Mutations in a minibinder against a putative sensory transduction regulator from Micrococcales

A loop tyrosine stood out in the site on this target, a putative sensory transduction regulator from Micrococcales. It offered both a ring to pack against and a hydroxyl for hydrogen bonding, near a helical surface that mixed small, hydrophobic and charged side chains.

Target sequence: MTRPGAGWVTRVRRAARGRGAGRAEPPERPTPLTTERVAAELARRGYHFRTSPGQITGTWDGHRVWFRLLGDENEILQVRGRWGDDLPAERRTVLLRAVNDWNRDRRWPRAHVEESDDRLTVWAEVSVDYEQGATSLQLEQTVTCGLASSIAFFESVDGLVALG

Starting binder, 81 residues: MESLREQALKVIREMIKKFKESNGSSEDSDEEKERLYEEARKELDKVFKENGYDLDPSGSNKPPLLFDKLMFVFYQLLFFF

Modelled complex:
């Protein structure tokens, strides 16, 4: 379940590739997202991951990341990350401030803190709606943006946690 | 000797220069921005291949995210500047 879900989807409404590139080769047509397409891109990059229906998971820099297909037509590609381990509740004020500052100042990822049983979990999310499908380039870009932006946010959290 | 990081940064700096020289103040051509992104990706792929970066059979995702981070910086320049 995506806790912050409804307002966090980046919409892509442009055609995946414009016509008129002036080349003999036609532009790639968008095609539906599949778990196999996402796995192929991660494998091309040499990443280690596990696949299950509708999602892929792996660990980058000690942080768990999920790639999920959402929506009734699997039209949404979500990259969701979890910072390392949970944190003690005494970190709440510092983490909430950092998350709020990040979300105000940066487009990606959308970050939030989840609290349960006096433990805090720090989440990052990039979700893109490909209502007409995605080209290979669009899929590559979403994977890149999801991983790079989430890890950048988590590096800022690393710095805050190291101070305490 | 140039490190992998120095070679990769050089690619991205040259691609930023190409963007600015191609009337980069015009943000209206998504086709041109995607073309520049593909070119940068191809050039960066060459650098990584030349430095012997292949799949790591140990299965660790600890290889540097340098490729992803640099491509993300360039992506942001192309599509959000």
């Amino acid at each position: 379940m995506t806790r912050p879900g409804a307002g966090w989807v980046t919409r892509v409404r442009r055609a995946a590739r414009g016509r008129g590139a002036g080349r003999a080769e036609p532009p790639e047509r968008p095609t539906p997202l599949t778990t196999e397409r996402v796995a192929a891109e991660l494998a091309r990059r040499g990443y280690h991951f596990r696949t299950s229906p509708g999602q892929i998971t792996g660990t980058w820099d000690g942080h768990r990341v999920w790639f999920r297909l959402l929506g009734d037509e699997n039209e949404i590609l979500q990259v969701r990350g979890r910072w390392g381990d949970d944190l003690p509740a005494e970190r709440r004020t510092v983490l909430l401030r950092a998350v709020n500052d990040w979300n105000r100042d940066r487009r990606w990822p959308r970050a939030h803190v989840e609290e349960s049983d006096d433990r805090l979990t720090v989440w990052a999310e990039v979700s893109v709606d490909y209502e007409q499908g995605a080209t290979s380039l669009q899929l590559e870009q979403t994977v890149t943006c999801g991983l790079a932006s989430s890890i950048a946010f988590f590096e800022s959290v690393d710095g805050l946690v190291a101070l305490g | 000797m140039e490190s992998l990081r120095e070679q990769a940064l050089k690619v991205i700096r040259e691609m930023i220069k190409k963007f600015k020289e191609s009337n980069g103040s015009s943000e209206d051509s998504d086709e041109e921005k995607e073309r520049l992104y593909e070119e940068a990706r191809k050039e960066l792929d060459k650098v990584f291949k030349e430095n012997g970066y292949d799949l790591d059979p140990s299965g660790s995702n600890k290889p540097p995210l340098l490729f992803d981070k640099l491509m993300f910086v360039f992506y942001q320049l192309l599509f959000f500047f």

All structures and binding effects described here were predicted by computation, and none was measured.

In the starting model, the binder's second helix rested on target L137 and Q141. Its third helix ran from the tyrosine, target Y47, across target A148 and C145 toward W108. Each variant was made from the best design so far, called the baseline, and compared with it.

Binder L55→N ranked about the same as the starting design. The leucine, in a loop, had leaned on target G46, whereas the asparagine found no lasting partner. That contact apparently contributed little, and L55 stayed.

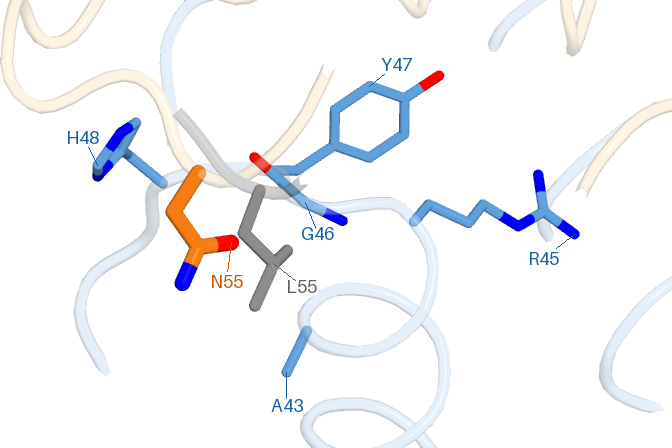
Binder L55→N beside target A43, R45, G46, Y47 and H48, with the old side chain in gray, the new one in orange and target residues in blue. Throughout, dashed lines are the polar contacts of just the one model drawn; a bond that most other predictions lack is treated as absent in the text.

R41→Q and K69→W, made together, ranked far worse. In the second helix, binder R41 had formed a salt bridge with target E140 while lying near the like charge of target R44. In the third, binder K69 had paired with target E155. The variant could not be placed reliably on the target, so its new contacts were unknown. Removing positive partners for both glutamates was a plausible cause, as was the bulk of tryptophan, but the mutations could not be judged separately. Both were dropped.

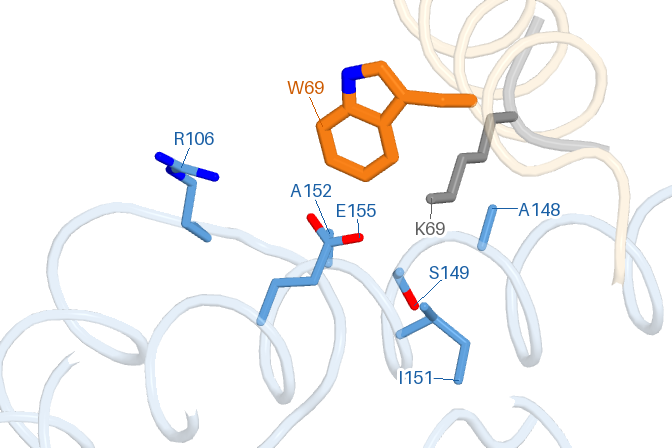
Binder K69→W with target R106, A148, S149, I151, A152 and E155.

With F80→G, the design ranked far better. The phenylalanine, in the binder's C-terminal tail, had lain against target R107 and W108, and the glycine made no persistent contact. Binder F81 now met W108, while binder F72 lost touch with it. Further away, binder E34 gained a hydrogen bond to target Q141, and binder D68 settled against target T144. Glycine allows backbone angles that other residues disfavor, so it may have let the tail present the neighboring ring with less crowding. This variant became the baseline.

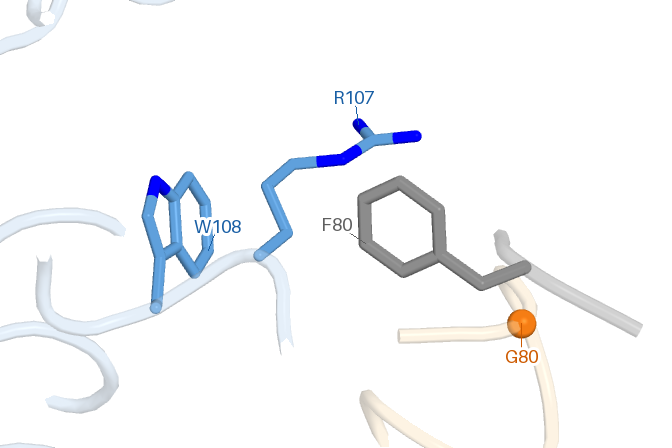
Binder F80→G with target R107 and W108.

The pair F19→L and L65→F ranked far worse and was discarded. Position 19, in the binder's first helix, had no regular contact with the target in either form. In the third helix, L65 had touched target W60 and I151, but the phenylalanine kept only W60. A rigid ring may have fitted that space less well than a branched chain, although the mutation at 19 could also have disturbed the binder's own fold.

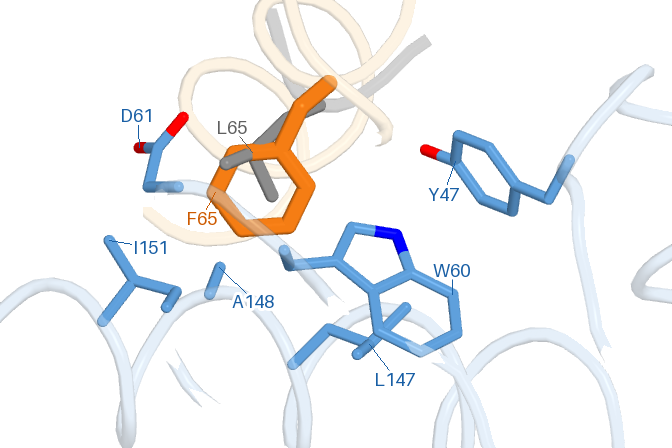
Binder L65→F with target Y47, W60, D61, L147, A148 and I151.

G59→P ranked worse, so the glycine was retained. Both residues only grazed target H48 from the loop before the binder's third helix, and the contacts did not explain the result. Proline may have restricted a backbone that needed to bend there.

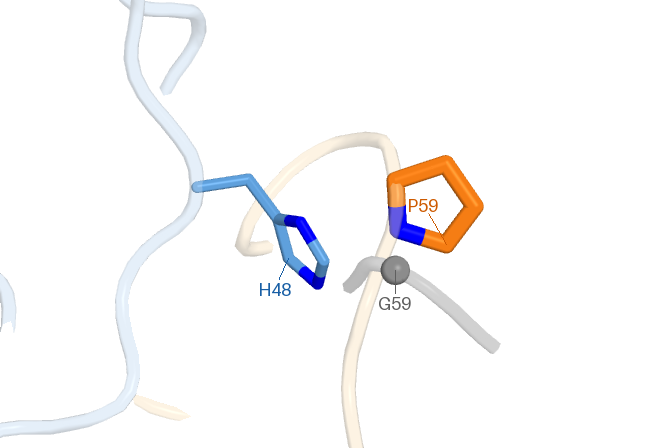
Binder G59→P with target H48.

R41→L left the ranking essentially unchanged. In this baseline, binder R41 lay against target E140 and close to target R44. Leucine kept the E140 contact and removed the meeting of positive charges. A charge at 41 therefore seemed dispensable, perhaps because attraction and repulsion roughly cancelled. The baseline kept R41.

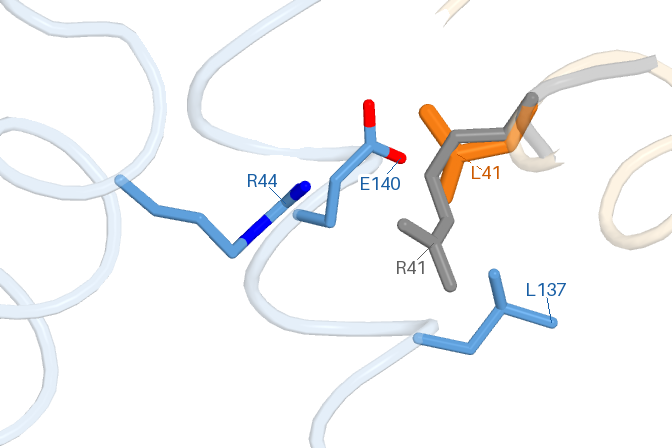
Binder R41→L with target R44, L137 and E140.

A variant carrying N61→Q and F79→Y ranked better. At the start of the third helix, binder N61 had contacted target Y47 and W60 and hydrogen-bonded to the backbone of target H48 and T59. The longer glutamine held none of these contacts in this model. At the helix's other end, tyrosine 79 brushed target Q141 as lightly as phenylalanine had, and binder E34 lost its hydrogen bond to Q141. These losses did not account for the improvement, and neither mutation could be credited alone. Both entered the baseline.

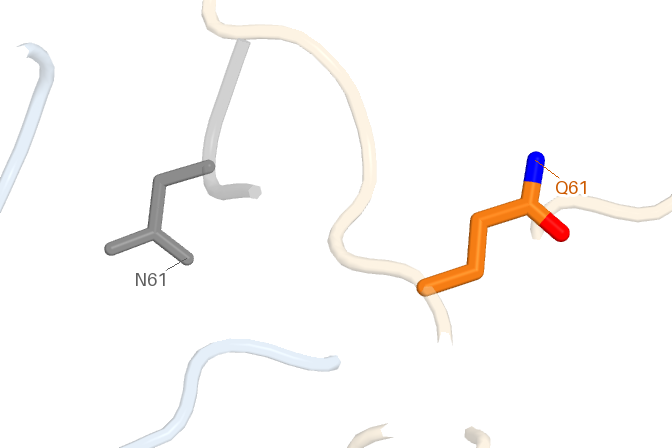
Binder N61→Q, with the old binder overlaid on the new pose and no target residue near enough to draw.

F67→Y, in the third helix, ranked worse. The phenylalanine had rested against target R45, whereas the tyrosine only skimmed target R44 and E140. Binder D68 gained a hydrogen bond to target T144, evidently without making up the difference. A hydroxyl is costly to bury without a partner, which may have pushed the ring out of place. The mutation was not kept.

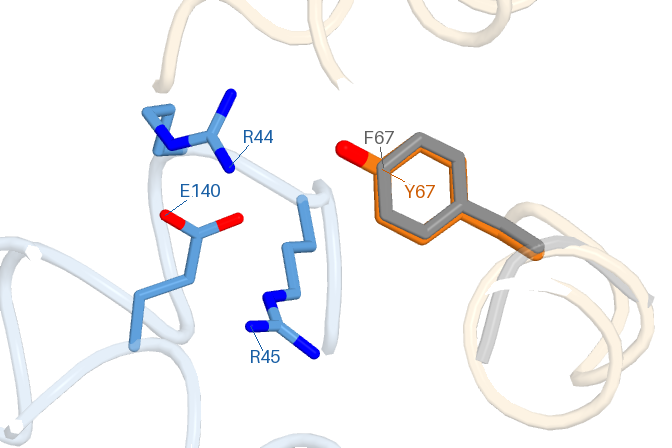
Binder F67→Y with target R44, R45 and E140.

On its own, K69→V ranked far worse. The salt bridge to target E155 disappeared, and the short valine scarcely reached target A148. Binder R41, F67 and D68 lost their packing against target E140, R45 and T144, respectively, while binder P57 met target A43 and binder F72 returned to target W108. Together with the earlier variant containing K69→W, this suggested that the position needed a long, positive side chain able to reach E155. Valine's low helix propensity may have added to the cost. K69 stayed.

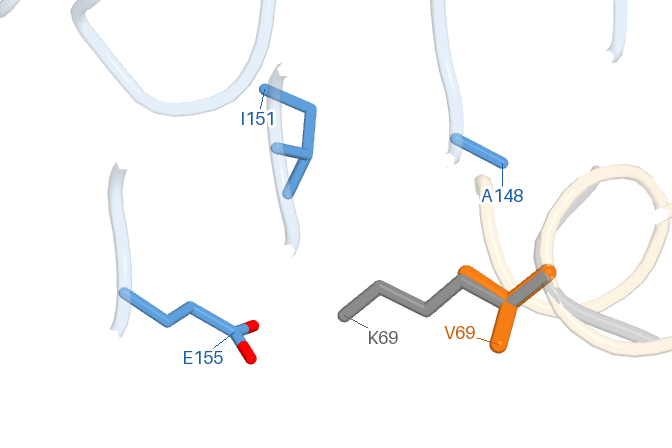
Binder K69→V with target A148, I151 and E155.

Combining P63→H with L65→F gave a variant that ranked worse. Binder P63, early in the third helix, had made only glancing contact with target R45 and Y47. Histidine packed against R45, and their backbones formed a hydrogen bond. At 65, phenylalanine kept target I151 but traded W60 for L147, and binder D68 stopped packing against target Y47. In neither variant with F65 did the ring span W60 and I151 as leucine had. That pointed to a poor fit, though a second mutation was present each time. The baseline was unchanged.

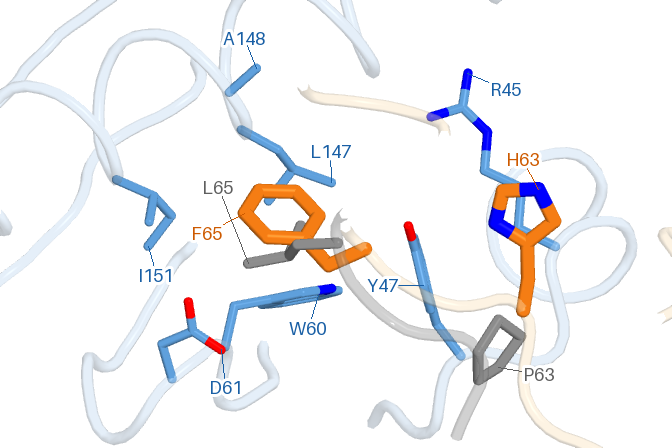
Binder L65→F and P63→H with target R45, Y47, W60, D61, L147, A148 and I151.

F67→L ranked about level with the baseline and was not adopted. Leucine gave up the contact with target R45 and made no stable replacement. Binder R41 came near the like charge of R45, and binder D68 lost its packing on target Y47. Since the ring's contact with R45 could be spared, the earlier result with tyrosine more likely reflected the added hydroxyl than the loss of that contact.

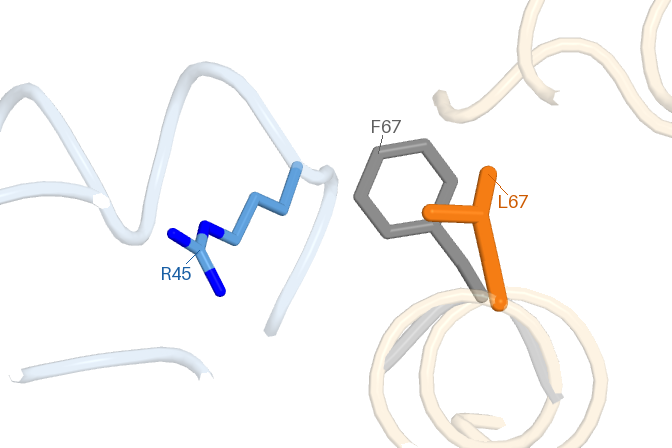
Binder F67→L with target R45.

Together, F72→N and Y75→N made no appreciable difference to the ranking. Both sat in the binder's third helix. Asparagine 72 touched target C145, A148 and S149, just as phenylalanine had. Binder Y75 had covered target W108, Q141 and C145, while its replacement kept C145, hydrogen-bonded to Q141 and let go of W108. Elsewhere, binder E34 gained a hydrogen bond to target Q138, and binder Y37 and L65 reached target C145 and L147, respectively. The new polar bonds and packing may have offset the lost aromatic surface. Neither mutation was carried forward.

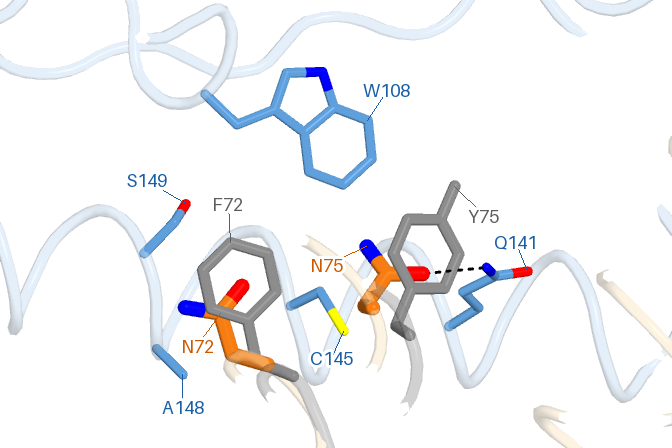
Binder F72→N and Y75→N with target W108, Q141, C145, A148 and S149.

After Y37→K, the design ranked far worse. The tyrosine, in the binder's second helix, had lain across target L137 and Q141. Lysine hydrogen-bonded to Q141 but left L137, as did binder E34. Binder F67 lost target R45, binder Y75 moved from target W108 to T144, and binder D68 gained a hydrogen bond to T144. The broad ring probably helped seat the helix on a partly hydrophobic patch in a way that a flexible, charged chain could not. Y37 was retained.

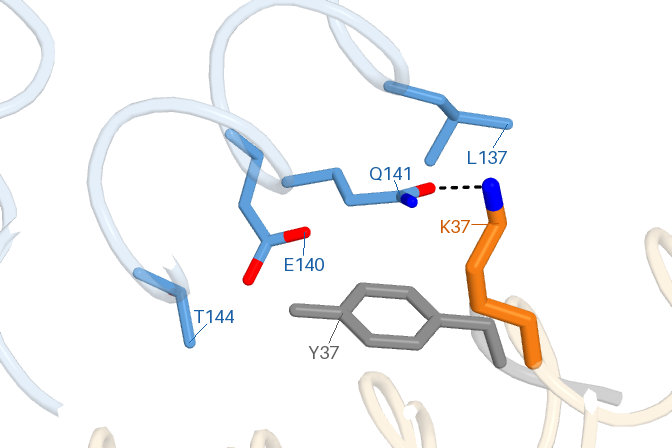
Binder Y37→K with target L137, E140, Q141 and T144.

P64→Q ranked better. The proline, near the start of the third helix, had only brushed target R45 and Y47. Glutamine packed against both, and its backbone hydrogen-bonded to Y47. Binder Q61 now also contacted Y47 and bonded to the backbone of target H48 and T59, much as N61 once had. Binder F67 and D68 lost their packing against target R45 and T144, respectively. Replacing proline's constrained ring may have let this end of the helix settle more closely around Y47. The variant became the baseline.

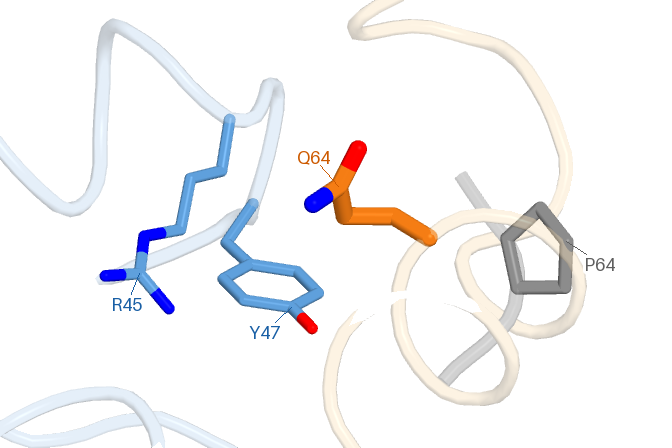
Binder P64→Q with target R45 and Y47.

E38→I with D56→E ranked much like the baseline. In the second helix, isoleucine contacted target L137 as the glutamate had. In the loop, binder D56 had been marginally in touch with target G46, and glutamate had no consistent partner. Binder L55 also lost a contact it had by then with target R44. A more hydrophobic neighbor for L137 brought no evident benefit in this pairing, and neither mutation was kept.

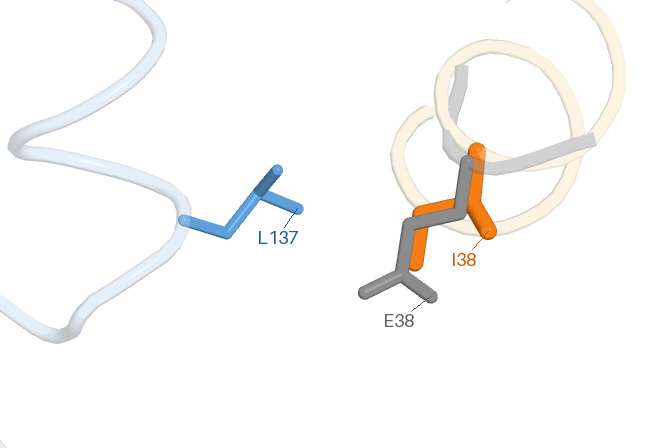
Binder E38→I with target L137.

The best design overall carried N61→Q, P64→Q, F79→Y and F80→G. It ranked far better than the start, and its interface was predicted with confidence.

Final binder: MESLREQALKVIREMIKKFKESNGSSEDSDEEKERLYEEARKELDKVFKENGYDLDPSGSQKPQLLFDKLMFVFYQLLYGF

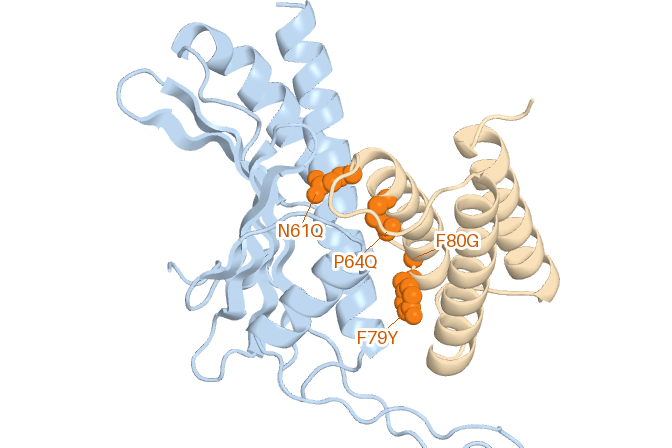
The whole final complex, with the target in pale blue, the binder in pale orange and the side chains that differ from the start as orange spheres.

The predictions favored a binder with an aromatic ring at 37 over target L137 and Q141, a long positive side chain at 69 paired with target E155, and probably a leucine at 65 between target W60 and I151. Around target Y47, they favored glutamine over proline at 64, in an arrangement where binder Q61 bonded to the target backbone and binder D68 engaged target R45 and Y47. D68 was never mutated, so its importance was inferred from contacts alone. In the tail, they favored glycine at 80, with binder F81 covering target R107 and W108.

Binder positions 41 and 67 each accepted leucine, 55 accepted asparagine, and 72 and 75 accepted asparagines together, all without a predicted gain. The predictions argued most strongly against removing the lysine at 69 or putting one in place of the ring at 37. They also disfavored proline at 59, tyrosine at 67 and, less certainly, phenylalanine at 65.